The target is chorismate mutase from Brevundimonas.

Target sequence: MEMERALLRSRIDVIDERIIWLLAARQRLTDAMAAFKTADAVRDDQRIAAVLSHMRSQADVLGLCPEAVERIWGLLMEVSAGRQERRLQAGGG

Starting nanobody, numbered sequentially rather than by an antibody scheme: EVQLVESGGGLVQAGESLRLSCAASGSLSFILKMGWYRQPPGKQREGVAAIGVLGRLTYAESVKGRFAISKANAKNTVYLQMNSLRPEDTAVYYCKVQDGSKGYWGQGTQVTVSS

The predicted pose of the binder on its target:
């Protein structure tokens, strides 16, 4: 019982390390997207809503909580938007 | 299930100030962004100012330095302080709340700036 619990916990830790690496990879790509960012707030809002709706649908298909997945991607996109804005300012355009 | 109550619009002269407010209530889950859009006469709706869940502020270039957005987290309320108003700021102003994947809009409030 305690050994089985420890083994499962260890496997979860391995998965969490993979997730962190994927988040880092994602950030590198969204940082690179800064060069293509436009100043169209309406289009940007529509894009955000579409991404969240898609992730919510994928969560449902995979048996994940759609609300939790929405919050995760919502935060990831907010972090990415802030990084993109800083990169545009630092890069002079 | 989500209701937006806007207030603060009106008729003012150029150079004056107005403060808009928008209170969100109902079945809110996770507010990602709150903000203001406007639709000038005969034109398409455009973004004015927004505040994100992590505090990121966004302003249209035409309002930077004149308008300030803020929020009261405990009340789910967003404010737009509009200073140094110009006739070209005349528009219907709409509050928008992005709650997860769902966007909610207020009914709009008229702001008219006379010269």

All structures here are predicted, and every verdict on binding is computed from them rather than measured.

## Step 1: K33V

Q: Does K to V at position 33, in the binder's CDR1, leave binding increased, decreased or unchanged?

A: Decreased, by prediction. K33 forms a salt bridge with target D45, which the short, nonpolar valine cannot replace. The variant has no reliable bound arrangement, so the starting design remains the template, the best design so far.

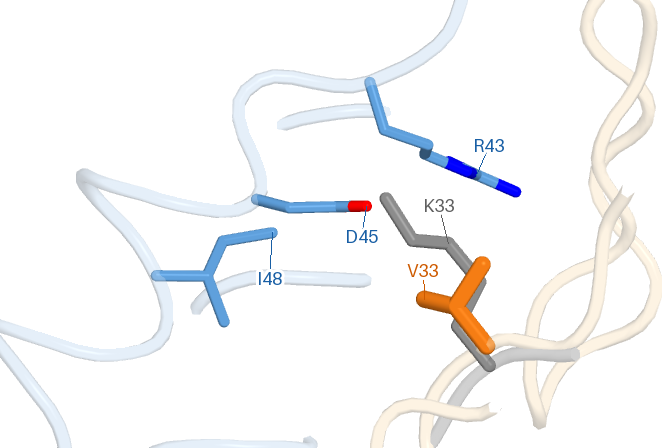
K to V at position 33 near target R43, D45 and I48, with the old side chain gray, the new one orange and target residues blue. Dashes in these pictures mark polar contacts in a single prediction; the text goes by what most predictions agree on, which may be fewer bonds.

## Step 2: R56L

Q: What happens to binding with R to L at position 56, in CDR2?

A: It is predicted to go up. R56 makes salt bridges with target E78 and E85. Leucine gives these up, lies against target E78, A81 and G82, and hydrogen-bonds to E78 through its backbone, as binder V53, L54 and G55 now do too. A closer fit of the loop against the helix may outweigh the lost charge pairing. L56 enters the template.

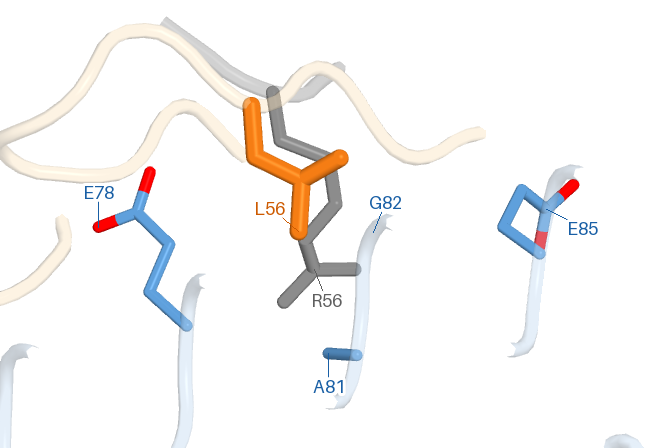
R to L at position 56, with target E78, A81, G82 and E85.

## Step 3: L54F

Q: Is L to F at position 54, in CDR2, bad news for binding?

A: Yes, predicted binding suffers. L54 rests against target L75 and E78, with a backbone hydrogen bond to the latter. Phenylalanine is also hydrophobic, but its rigid ring may fit poorly. The variant cannot be placed with confidence, and L54 stays.

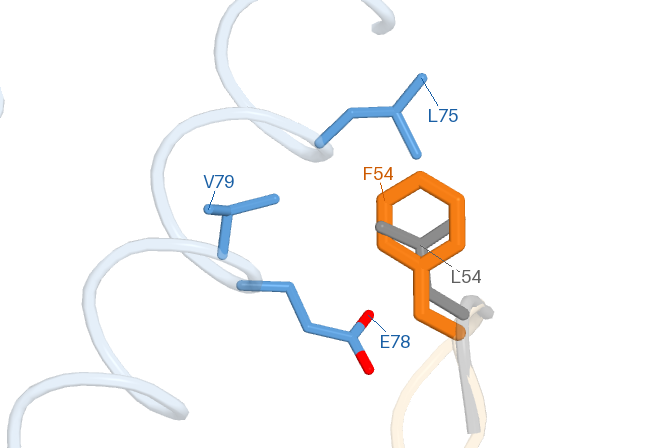
L to F at position 54, with target L75, E78 and V79.

## Step 4: G55F

Q: Would G to F at position 55, in CDR2, make a stronger or weaker binder?

A: Weaker, as modelled. The backbone of G55 hydrogen-bonds to target E78. A large side chain could crowd that approach or reshape the loop, though no dependable complex emerges to show which. G55 is retained.

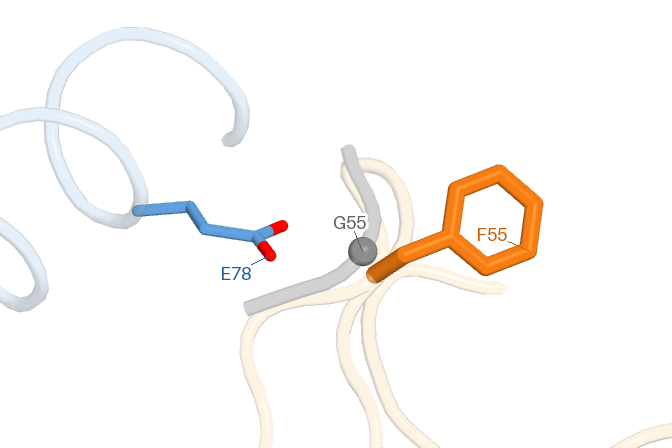
G to F at position 55, with target E78.

## Step 5: G100D

Q: Does G to D at position 100, in CDR3, compromise recognition of the target?

A: Yes, predicted recognition is severely compromised. G100 only grazes target L52 and E70. Aspartate would add bulk and negative charge near the acidic E70, but this explanation is tentative because the variant's placement is uncertain. The template keeps G100.

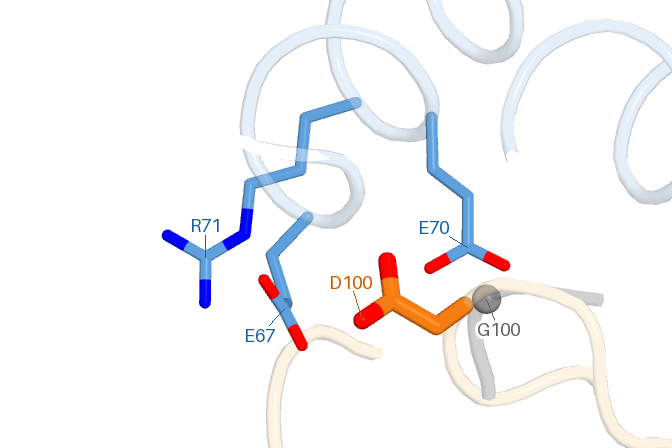
G to D at position 100, overlaid on the earlier design's pose, with target E67, E70 and R71.

## Step 6: K33Y

Q: How would you classify the effect on binding of K to Y at position 33, in CDR1?

A: As a predicted increase. Tyrosine trades the salt bridge with target D45 for a hydrogen bond and leans on target R43. Binder A50 gains contact with target V42 and R43, and binder F30 with target L75, while binder positions 53 to 55 lose their backbone bonds to target E78. Unlike valine, tyrosine offers both reach and a polar tip, which may explain the difference. Y33 joins L56 in the template.

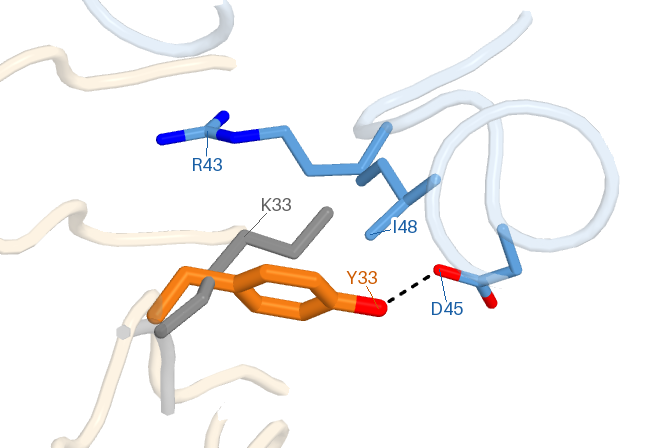
K to Y at position 33, with target R43, D45 and I48.

## Step 7: S29D

Q: Where does binding go with S to D at position 29, in CDR1?

A: It is expected to stay about the same. S29 hydrogen-bonds to target R71 through both backbone and side chain. Aspartate makes a salt bridge there instead, but also sits near target E70, so attraction and repulsion may cancel. S29 stays.

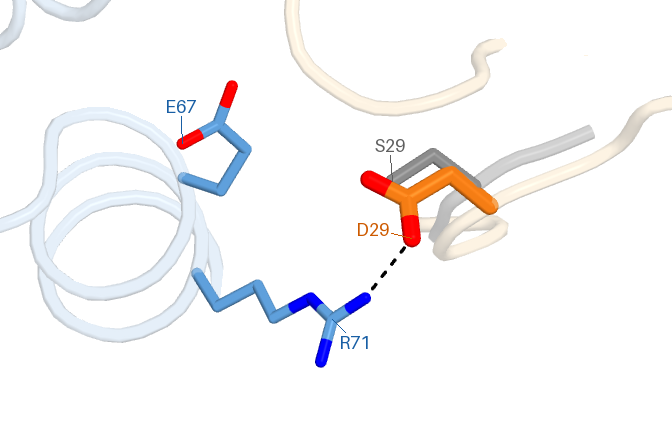
S to D at position 29, with target E67 and R71.

## Step 8: L56F

Q: Does L to F at position 56, in CDR2, spell trouble for binding?

A: Yes, computed binding drops. In the current template, L56 touches target R43, A81, G82 and E85, and its backbone bonds to R43. Phenylalanine keeps only G82. Binder A50 and T58 lose contacts with target V42, and binder L54 with target E78, suggesting that the ring displaces its neighbours. A new salt bridge from binder K64 to target E85 apparently cannot compensate, and L56 remains.

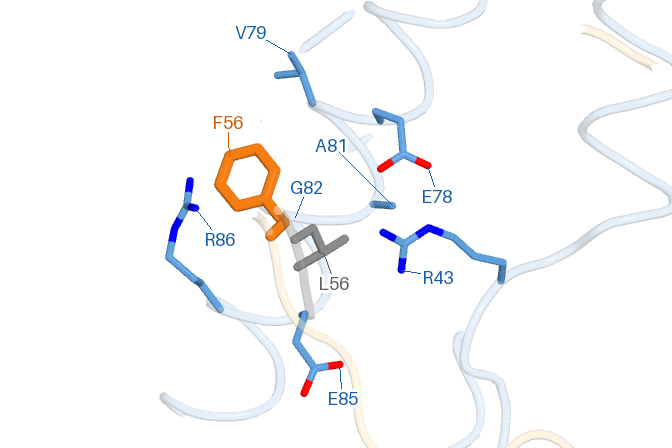
L to F at position 56, with target R43, A81, G82, E85 and nearby residues.

## Step 9: S29R

Q: With S to R at position 29, in CDR1, would you call the binder stronger or weaker?

A: Neither; predicted binding is comparable to the template's. Arginine keeps the backbone hydrogen bond to target R71 and loses the one made by serine's side chain. Together with the aspartate result, this suggests a tolerant position. The template is unchanged.

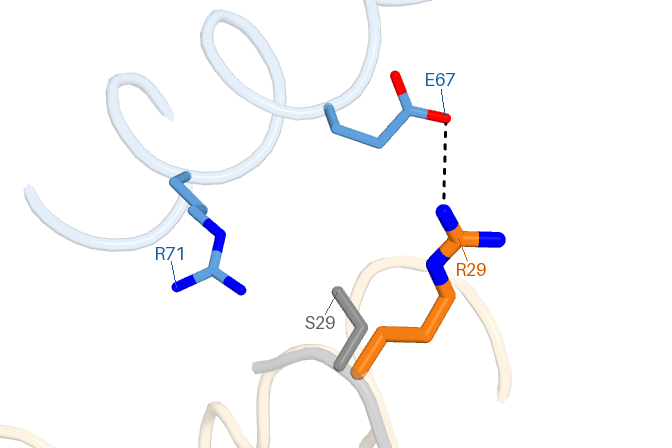
S to R at position 29, with target E67 and R71.

## Step 10: Q98R

Q: Does Q to R at position 98, in CDR3, impair recognition of the target?

A: No, modelled recognition improves. Q98 lies against target I48, whereas arginine contacts target A49 and forms a salt bridge with target D45. Binder Y33 takes over the I48 contact, and binder Y37 loses its hydrogen bond to D45. A long, positive side chain plausibly suits this aspartate, which lost a charged partner in step 6. R98 is carried forward with Y33 and L56.

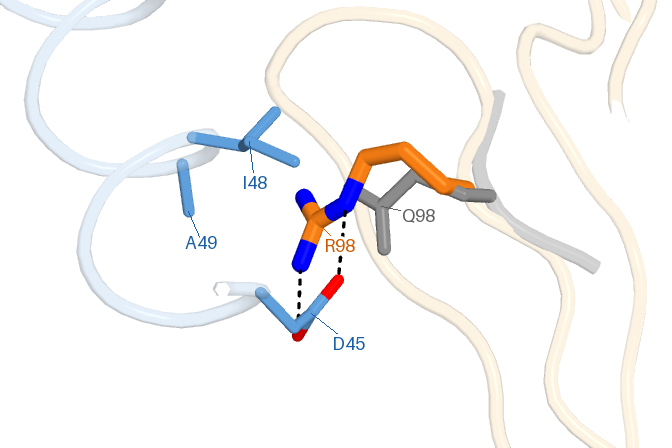
Q to R at position 98, with target D45, I48 and A49.

## Step 11: G52I

Q: Is binding increased, decreased or unchanged by G to I at position 52, in CDR2?

A: Greatly decreased, by prediction. G52 makes only glancing contact with target R43 and E78. The variant yields no trustworthy arrangement, perhaps because branched isoleucine lacks room or restricts the backbone. G52 is kept.

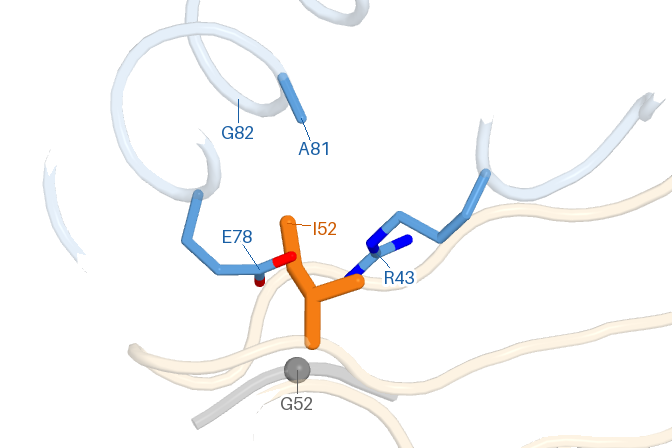
G to I at position 52, overlaid on the earlier design's pose, with target R43, E78, A81 and G82.

## Step 12: L32T

Q: What becomes of binding after L to T at position 32, in CDR1?

A: It is predicted to fall sharply. L32 covers target G74, where the absence of a side chain exposes the helix surface. Shorter, more polar threonine probably cannot fill that space, although its contacts cannot be reliably modelled. L32 stays.

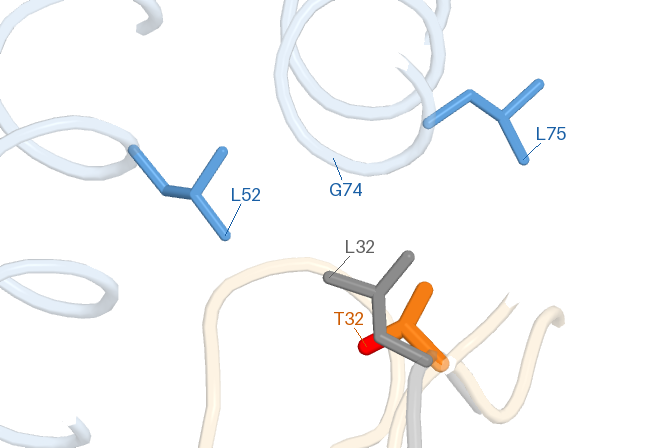
L to T at position 32, overlaid on the earlier design's pose, with target L52, G74 and L75.

## Step 13: L56Y

Q: Is L to Y at position 56, in CDR2, bad news for binding?

A: Yes, modelled binding suffers. Like phenylalanine, tyrosine retains target G82 but loses R43, A81 and E85. Binder Y37 gains a hydrogen bond to the backbone of target R43, and binder E61 meets target A39, yet these seem insufficient. Both results point to a site that suits leucine's shape better than a ring, and the template keeps L56.

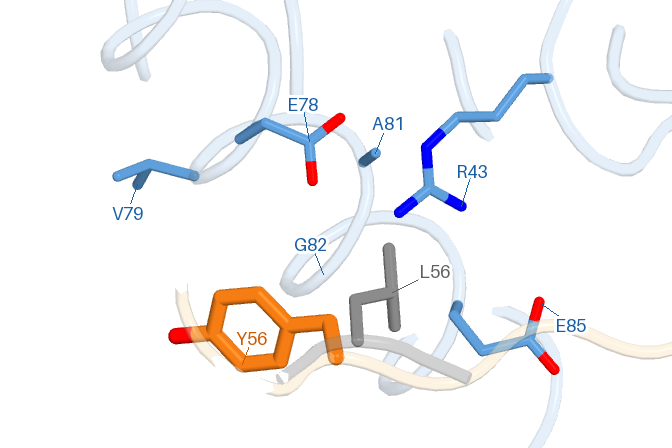
L to Y at position 56, with target R43, A81, G82, E85 and nearby residues.

## Step 14: V53H

Q: Would you expect a stronger or weaker binder from V to H at position 53, in CDR2?

A: Weaker, as computed. V53 only brushes target L75 and E78. Histidine settles against L75, but binder L56 loses contact with target E85, so the local gain may come at the expense of the loop's overall fit. V53 remains.

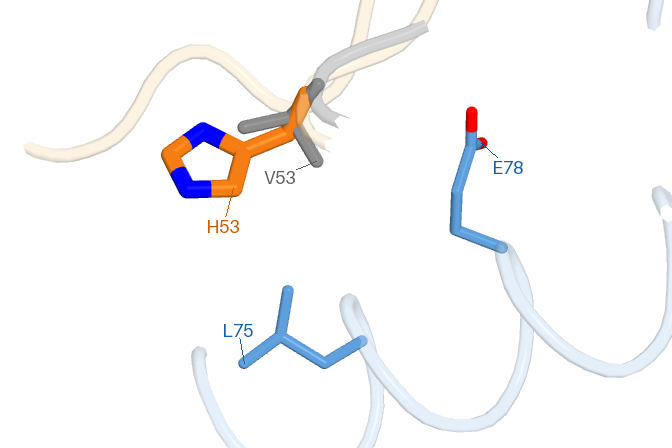
V to H at position 53, with target L75 and E78.

## Step 15: F30Q

Q: Does F to Q at position 30, in CDR1, compromise recognition?

A: Yes, recognition is predicted to worsen. F30 lies across target R71 and L75. Glutamine scarcely reaches R71, and binder L56 loses its backbone bond to target R43. The ring probably supplies a nonpolar surface that an amide cannot match. F30 is retained.

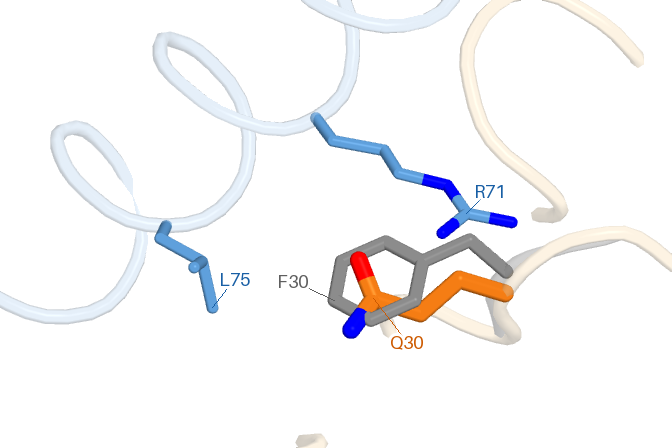
F to Q at position 30, with target R71 and L75.

## Step 16: F30D

Q: Does F to D at position 30 increase binding, decrease it or leave it unchanged?

A: Predicted binding decreases. Aspartate still touches target R71 and adds a salt bridge to it, but gives up target L75 and brings negative charge near target E70. Binder S29 also loses a hydrogen bond to R71. Both replacements of F30 forfeit L75, suggesting that this hydrophobic contact matters. F30 again stays.

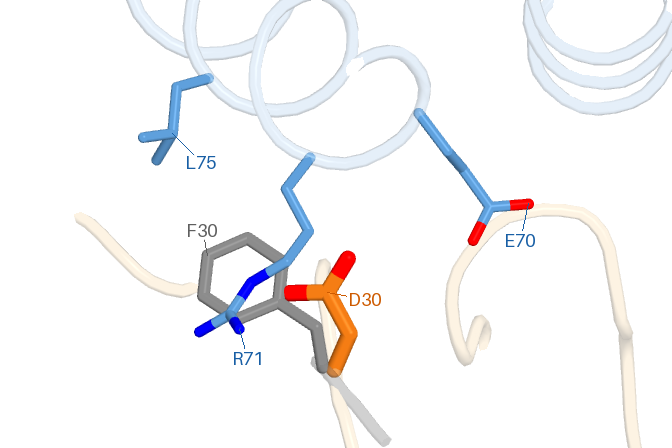
F to D at position 30, with target E70, R71 and L75.

## Step 17: G100E

Q: What happens to binding with G to E at position 100, in CDR3?

A: It is expected to go down. Where glycine makes little contact, glutamate presses against target E70 and R71 and forms a salt bridge with R71. However, its charge lies close to that of E70. Binder S101 loses its contact with target L52 and its backbone bond to E70, and binder Y33 leaves target I48. As with aspartate, repulsion and added bulk may be responsible. G100 stays.

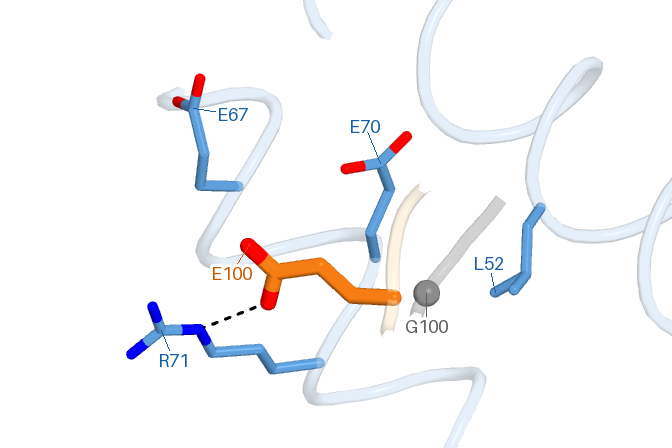
G to E at position 100, with target L52, E67, E70 and R71.

## The resulting design

The best design combines R to L at position 56, K to Y at position 33 and Q to R at position 98. Its predicted binding is far better than the starting nanobody's, and its interface is modelled with moderate confidence.

Final sequence: EVQLVESGGGLVQAGESLRLSCAASGSLSFILYMGWYRQPPGKQREGVAAIGVLGLLTYAESVKGRFAISKANAKNTVYLQMNSLRPEDTAVYYCKVRDGSKGYWGQGTQVTVSS

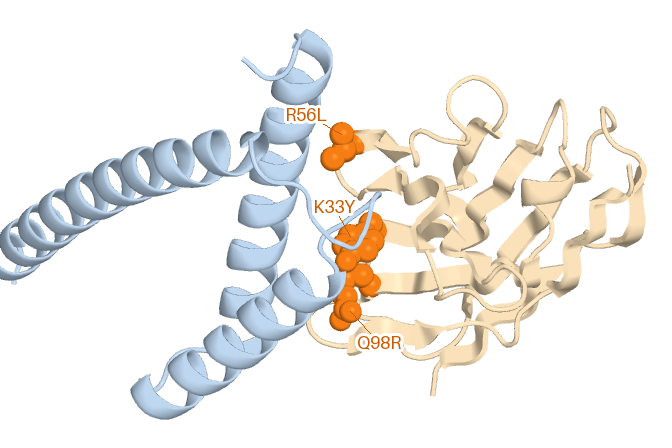
The whole final complex, with the target pale blue, the binder pale orange and side chains that differ from the start as orange spheres.

## What this target wants

Around target D45, the predictions favor positive charges and hydrogen-bond donors: binder K96 and R98 supply salt bridges, while Y33 adds a hydroxyl and a ring that contacts target R43 and I48. Binder Y37, A50 and T58 hold the adjoining target loop from D40 to R43.

Along the target helix from E70 to E85, they mostly favor well-fitted hydrophobic side chains, despite the many charges there. The binder places aromatic F30 on target R71 and L75, L32 over target G74, L54 against target L75, E78 and V79, and L56 by target A81, G82 and E85. Small, polar binder S101 hydrogen-bonds to target E70, and binder position 29 tolerates either charge without benefit.

On the binder, the predictions favor keeping glycine at 52, 55 and 100 over the larger residues tried. They argue against aromatic rings at 54 and 56, histidine at 53, valine at 33, polar replacements at 30 and 32, and acids at 100. A new salt bridge to target R71 brings no predicted gain in any step that makes one, possibly because target E70 lies right beside it.